The target is a hemin receptor from Leptospira, possibly a single domain of the full protein. The site is a helical surface that mixes small and hydrophobic side chains with charged and polar ones, and the binder is a nanobody.

Target sequence: MALGNEEIELVRASFEKVYTNKDEVAALFYSKLFELEPSYKSLFKGDMNEQGRKLMLMLRTLVSGLGDLANLVPVIQDMGKRHVKYGVQSKDYDVVGAALLATLQQGLGAEFTPKLRGLWTDIYQIVAKTAIEGSQQ

Starting nanobody: QWQLVESGGGLVQAGGSLRLSCTASGFIDGKVEVGWYRQTAGNEREWVAFIYRNIVPSYADSVKGRFTISRDNAKNTVYLQMNSLKPEDTAVYYCAAKDRGRSSFSWGQGTPVTVSS

Predicted structure:
């Protein structure tokens, strides 16, 4: 799927708004994630601030690469391979997707329009599919 | 593009319940995000609930614990069970589905819900 320049700008503008409060947004994401699936808490040890910083850096990388997603495929596939070792299954990416979208919805409020939600959903589904493909080889 | 038809709206007293239905003209599979928005006069549509990929429901904080979203894939239908209704829930409720390979949602025509005090 190819995003147009206008669609990329909408996603980037929304990301920049949430990135202004990146520590709070990361904390919100983990709160939503653990609300949806409490058993995931055991997968995240120690320094949640550092985990949040890594999450926000990964999102920044993804958003920066929206103009050329082919360059991101190896990174995303490698991420998928690493998560197999922790027992992550395809269904877990659905929980993560729901948590991410809920986080963006709360963080952006009315600015997270139906169109913008659709764009973020498409981006996440590409990432999840690519990660699942990487987990299989 | 799917055609979505909502039903089940109406007038109900505060504290009451309604069950909204959204039936699609085509197949809704597990790759599709489906859910509900609502809109009051003069305002933007407000997110209410979605069920992500037929597995993971999520809710706006204002309805969490009172509303339940579910789907019946055999009937191509998504439900919103609304309990403990408040006057603030008064709105036109719209079904929305994320179409395959498209960045925008398909919308129903809306079903009005009025909650009287």
């Amino acid at each position: 799927m190819a995003l147009g320049n206008e669609e990329i700008e909408l996603v980037r503008a929304s990301f920049e708004k949430v990135y202004t409060n990146k520590d709070e947004v990361a904390a919100l994401f983990y709160s939503k994630l653990f609300e949806l699936e409490p058993s995931y808490k055991s997968l995240f040890k120690g320094d949640m601030n550092e985990q949040g910083r890594k999450l926000m850096l990964m999102l920044r990388t993804l958003v920066s690469g929206l103009g050329d997603l082919a360059n991101l495929v190896p990174v995303i596939q490698d991420m998928g391979k690493r998560h197999v070792k922790y027992g992550v299954q395809s269904k877990d990416y659905d929980v993560v997707g729901a948590a991410l979208l809920a986080t963006l919805q709360q963080g952006l409020g009315a600015e997270f329009t139906p169109k913008l939600r659709g764009l973020w959903t498409d981006i996440y589904q590409i990432v999840a599919k690519t990660a699942i493909e990487g987990s299989q080889q | 593009q799917w055609q979505l038809v909502e039903s089940g709206g109406g007038l109900v007293q505060a504290g009451g319940s309604l069950r909204l239905s959204c039936t699609a003209s085509g197949f809704i599979d597990g790759k599709v995000e489906v859910g509900w928005y609502r809109q009051t006069a003069g305002n933007e549509r407000e997110w209410v609930a979605f069920i992500y990929r037929n597995i993971v429901p999520s809710y706006a904080d204002s309805v969490k614990g009172r509303f339940t979203i579910s789907r019946d894939n055999a009937k191509n239908t998504v439900y919103l069970q609304m309990n403990s209704l408040k006057p603030e829930d008064t709105a036109v409720y719209y079904c929305a589905a994320k179409d395959r390979g498209r960045s925008s949602f398909s919308w129903g025509q809306g079903t009005p819900v009025t909650v009287s005090s």

All structures are computed, and each change in binding reflects how a prediction model rates the variant's interface, with nothing measured. Residues are numbered sequentially along each chain, not by an antibody scheme. Every edit is made to the nanobody, and each candidate is built on and compared with the current lead, initially the starting design.

## Candidate 1: positions 33, 52 and 102

E33→D/Y52→M/R102→L alters all three CDRs. In CDR2, Y52 lies against target D94, G97, A98, L101 and Y124, while E33 in CDR1 grazes target L101, R117 and T121, and R102 in CDR3 grazes target D122. Predicted affinity decreases sharply. The model cannot place this variant reliably. Losing the broad aromatic contact is a plausible cause, though the edits are not separated.

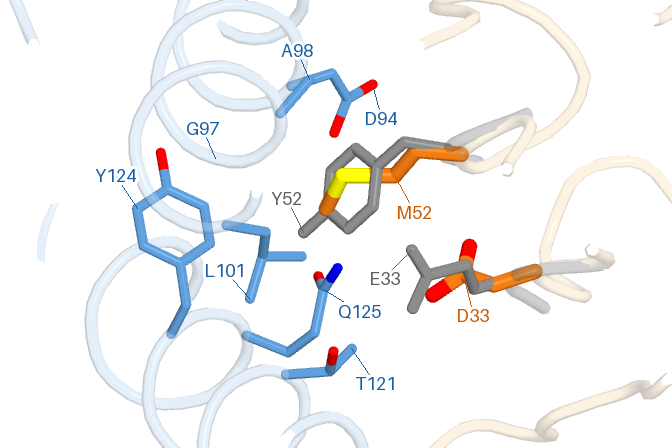
Y52→M and E33→D near target D94, A98, L101 and T121, with old side chains gray, new ones orange and target residues blue. Only one of the repeated predictions is pictured each time, with dashes for its possible hydrogen bonds; the description keeps to bonds found in a majority of the models.

## Candidate 2: positions 102 and 105

R102→H/F105→W changes two CDR3 residues: R102, at the edge of target D122, and F105, which rests on target P114, R117 and G118. The candidate scores above the start and becomes the current lead. H102 stays peripheral. W105 covers target P114 and R117 and hydrogen-bonds to the P114 backbone, while binder Y52 gains a hydrogen bond to target Q125. The indole NH, a donor that phenylalanine lacks, may contribute, but neither edit is tested alone.

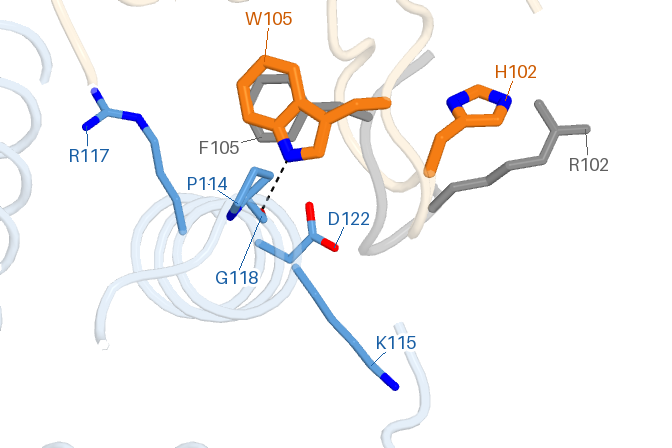
F105→W and R102→H with target P114, R117, G118 and D122.

## Candidate 3: positions 31, 55 and 102

In K31→Y/I55→T/H102→R, the outgoing K31 has no lasting contact, I55 brushes target D94, and H102 brushes target D122. By the model, this candidate is more likely to bind, and all three edits carry forward. Y31 and the restored R102 add no contact, but T55 settles against target D94, V95 and A98. Binder V56 gives up D94 and V95, and binder F50 eases off target R117. The smaller, more polar threonine may fit better beside an aspartate, although its share of the gain is unknown.

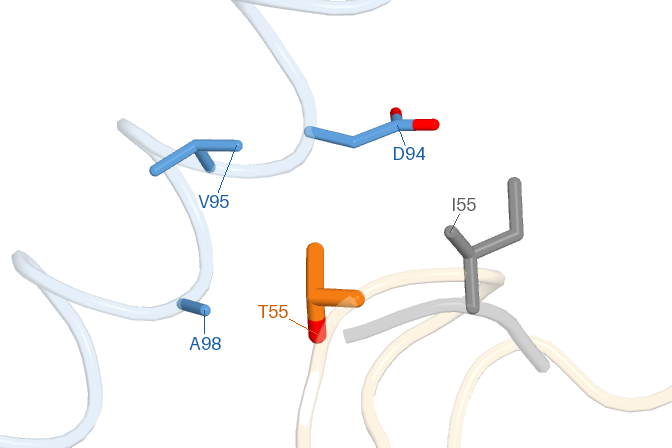
I55→T with target D94, V95 and A98.

## Candidate 4: positions 50 and 103

F50→D/S103→L replaces a CDR2 ring that lightly meets target R117 and a CDR3 serine whose backbone hydrogen-bonds to target D122. The result scores far below the current lead. No dependable complex emerges, so the cause is uncertain: aspartate may be costly in place of a hydrophobic ring, or leucine may be too bulky.

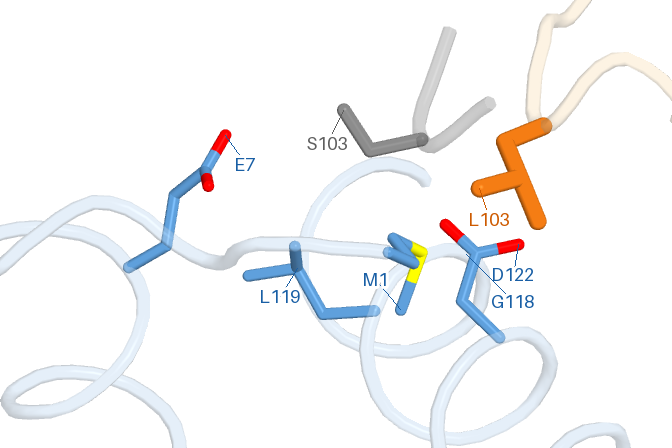
S103→L, laid onto the current lead's pose, near target G118, L119 and D122.

## Candidate 5: position 98

K98→A shortens a CDR3 lysine that runs along target G118 and T121 and forms a salt bridge with D122. Predicted affinity decreases. Alanine makes no persistent contact here, which suggests that the position needs enough length to reach the helix and a polar tip to engage it.

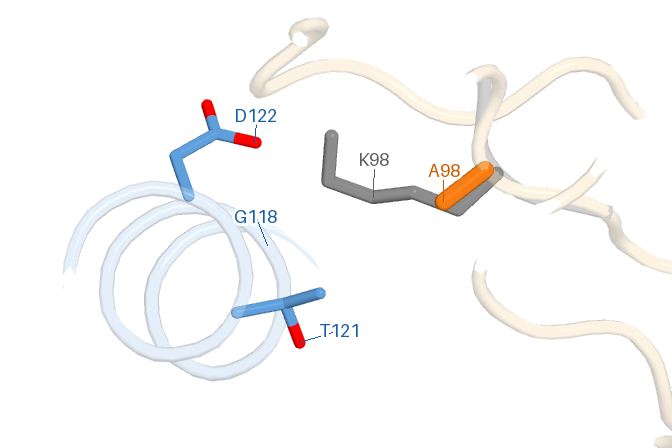
K98→A with target G118, T121 and D122.

## Candidate 6: position 100

R100→N exchanges a CDR3 arginine that has no regular partner on the target. The candidate scores about level with the current lead and is not kept. N100 only skims target Q125, so this position and its charge appear to contribute little.

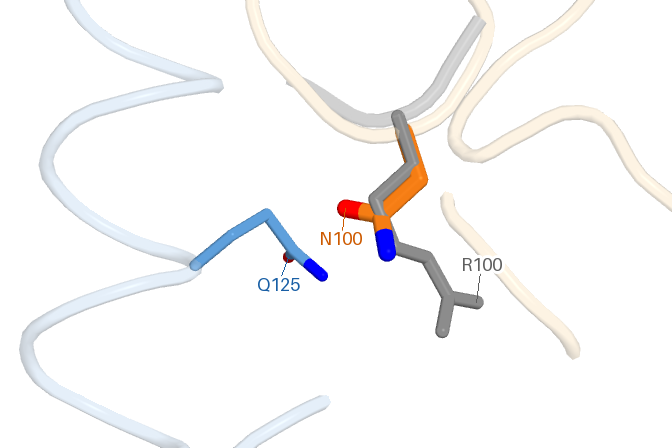
R100→N with target Q125.

## Candidate 7: position 52

Y52→Q replaces the tyrosine that covers target D94, G97, A98 and L101 and hydrogen-bonds to Q125. The model finds this variant much less likely to bind. Q52 retains only glancing contact with target D94 and A98. Binder V32 and K98 also lose their packing against target T121, and binder W47 loses target R117. New contacts from binder F50 and N54 do not compensate. A broad ring probably fills the shallow surface over the target's glycine and alanine, helping seat neighbouring residues.

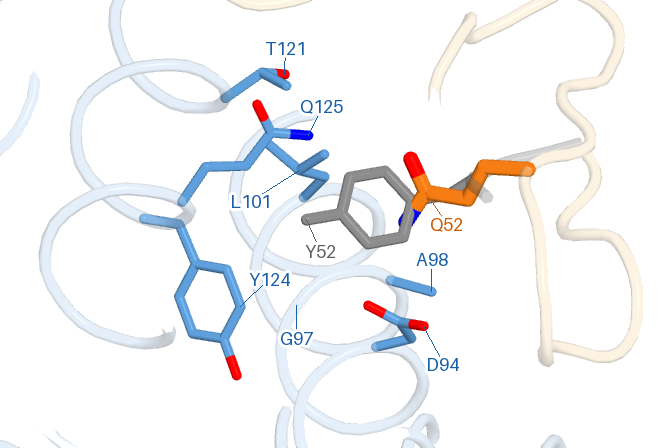
Y52→Q with target D94, G97, A98, L101 and Q125.

## Candidate 8: positions 99 and 102

D99→S/R102→F removes two charges from CDR3, where D99 has no sustained target contact and R102 just reaches target D122. Predicted affinity decreases steeply, and the binding orientation becomes uncertain. The sparse original contacts do not explain this. An effect on loop shape is possible but unproven.

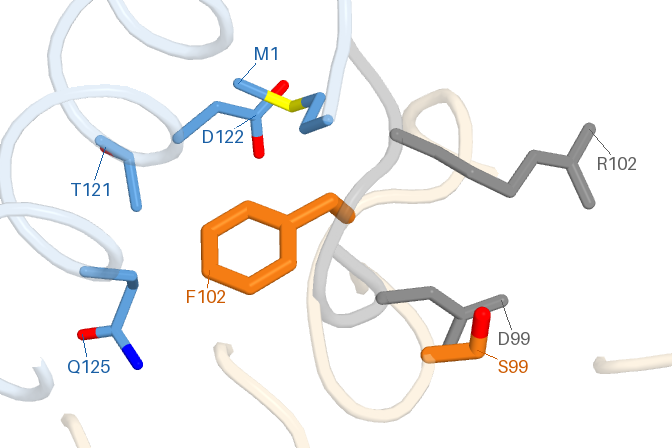
R102→F and D99→S, laid onto the current lead's pose, near target M1, T121, D122 and Q125.

## Candidate 9: positions 98 and 101

K98→Q/G101→K changes the lysine that contacts target G118, T121 and D122, and a glycine on the fringe of D122. Predicted affinity is essentially unchanged, and the current lead stays. Q98 keeps the packing and hydrogen-bonds to target D122 and the G118 backbone, while K101 finds no stable partner. In CDR2, T55 loses its packing as V56 and Y52 gain some. Hydrogen bonds may substitute for the salt bridge, although K101 also preserves the loop's net charge.

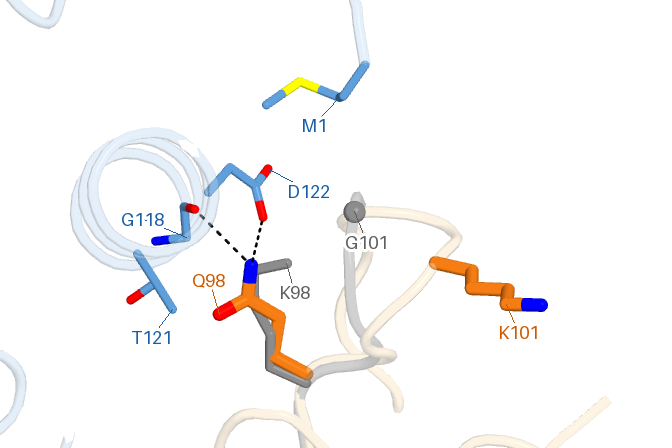
K98→Q and G101→K with target G118, T121 and D122.

## Candidate 10: positions 32 and 50

V32→Y/F50→Y puts tyrosine in place of V32, a CDR1 residue seated on target T121 and Q125, and F50, which grazes target R117. This candidate scores far below the current lead. Y32 keeps the same partners, and Y50 now lies against R117 while framework W47 loses that contact. The larger side chains may disturb the fit, but the contacts do not account for so large a drop or single out either edit.

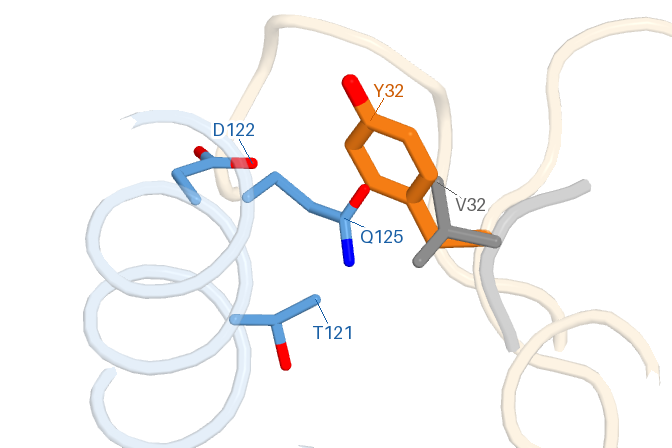
V32→Y with target T121, D122 and Q125.

## Candidate 11: positions 33, 53 and 58

E33→K/R53→Y/S58→F involves two salt bridges, binder E33 to target R117 and binder R53 to target D94, plus a CDR2 serine loosely touching target L36 and A98. Binding is far less likely, by the model, which gives no trustworthy arrangement. Neither bridge can form with the new side chains, and K33 could repel R117. Crowding by F58 might also contribute.

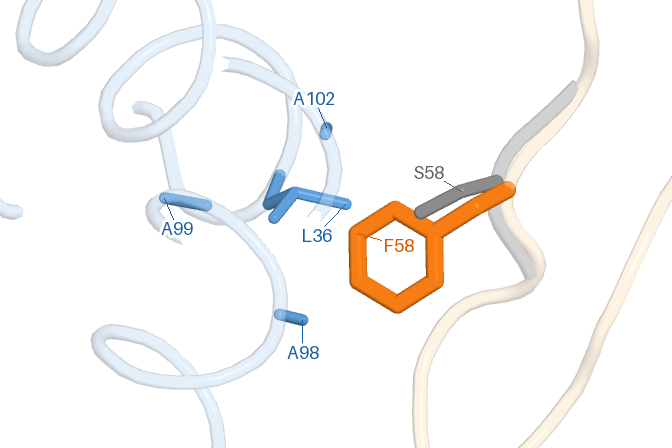
S58→F, laid onto the current lead's pose, near target L36, A98, A99 and A102.

## Candidate 12: positions 52, 58 and 100

Y52→W/S58→D/R100→G replaces the tyrosine over target D94, G97, A98 and L101, the serine near target L36 and A98, and an unengaged arginine. Predicted affinity stays about the same, so the candidate is set aside. W52 covers the tyrosine's patch, extends to target T121 and Y124, and hydrogen-bonds to the D94 backbone instead of Q125. D58 meets target A102, and G100 remains uninvolved. Another large aromatic seems acceptable at 52, although opposing effects among the edits could cancel.

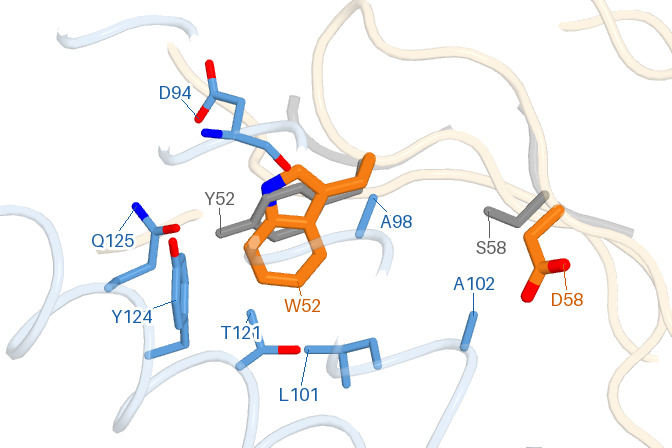
Y52→W and S58→D with target D94, A98, L101, A102 and Y124.

## Candidate 13: position 58

S58→D alone changes the serine that sits lightly against target L36 and A98. Predicted affinity increases, and this candidate becomes the current lead. D58 makes only faint contact with target A102, too little to explain the gain. Since the same edit brings no net benefit in candidate 12, its companions there may carry a cost.

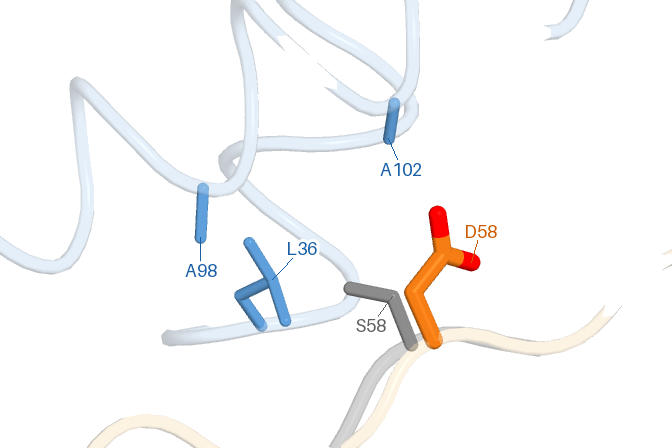
S58→D with target L36, A98 and A102.

## Candidate 14: positions 52 and 53

Y52→L/R53→K alters adjacent CDR2 residues. Y52 spans target D94, G97, A98 and L101 and bonds to Q125, while R53 leans on D94 and forms a salt bridge with it. The variant scores far below the current lead. L52 holds target G97, A98 and L101 but loses D94 and Q125, and K53 scarcely reaches D94. Preserving hydrophobicity and charge is apparently insufficient for this pair, where shape and reach probably matter too.

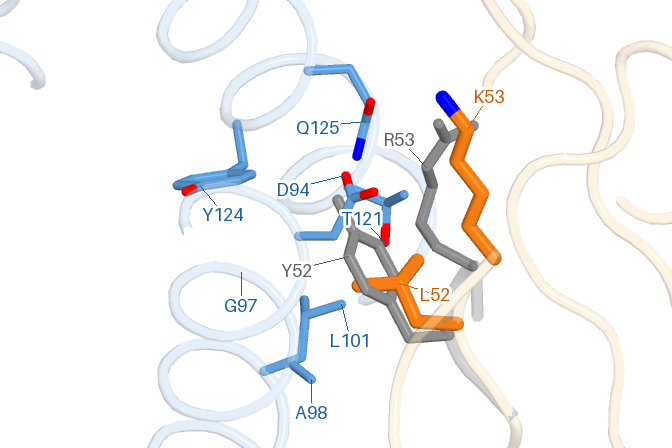
Y52→L and R53→K with target D94, G97, A98, L101 and Q125.

## Candidate 15: position 103

S103→Y enlarges a CDR3 serine that now has only marginal contact with target D122. Predicted affinity decreases greatly, and the model cannot settle on a complex. Together with the leucine in candidate 4, this suggests that the interface or the loop has little room for bulk here.

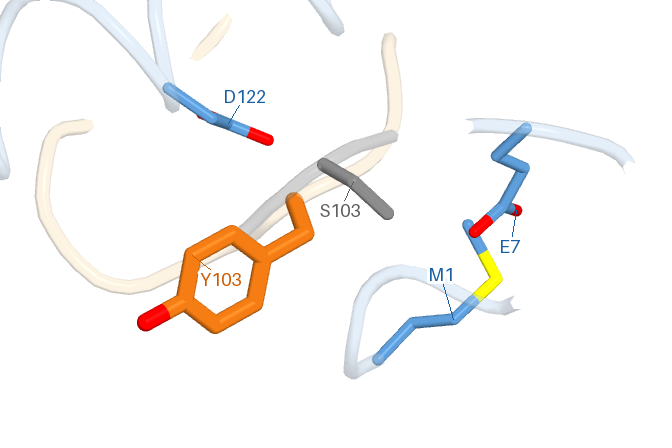
S103→Y, laid onto the current lead's pose, near target M1, E7 and D122.

## The resulting design and the target's preferences

Candidate 13 is the best overall, differing from the start by K31→Y/I55→T/S58→D/F105→W. It scores far above the starting design, and its interface is predicted with moderate confidence.

Final nanobody: QWQLVESGGGLVQAGGSLRLSCTASGFIDGYVEVGWYRQTAGNEREWVAFIYRNTVPDYADSVKGRFTISRDNAKNTVYLQMNSLKPEDTAVYYCAAKDRGRSSWSWGQGTPVTVSS

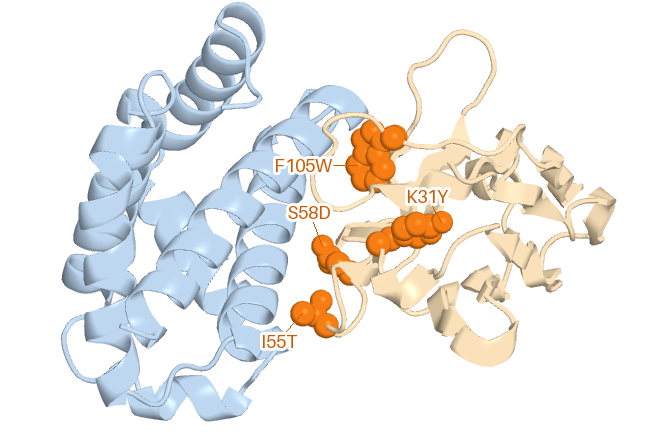
The whole final complex, with the target pale blue, the binder pale orange and side chains that differ from the start as orange spheres.

The predictions favor a large aromatic at binder position 52, over target G97, A98 and L101. Tyrosine is best supported, and tryptophan appears tolerated. Beside it, the best design pairs R53 with target D94 and sets T55 against the same helix. Position 98 favors a long polar side chain reaching target G118, T121 and D122, either lysine or possibly glutamine. Aspartate is preferred to serine at 58, for reasons the contacts leave open.

Binder W105 and framework Y37 and W107 gather around target P114, while binder W47 lies on target Q105 and R117. In CDR1, V32 meets target T121 and Q125, and E33 pairs with target R117. Support for these residues, as for R53 and T55, comes from modelled contacts and, at most, combined edits.

The predictions most clearly disfavor losing the ring at 52, cutting 98 back to alanine and adding bulk at 103. Combined edits also argue against disrupting the salt bridges at 33 and 53, placing tyrosines at both 32 and 50, or assuming that residues with little target contact, such as binder D99 and R102, can be changed freely.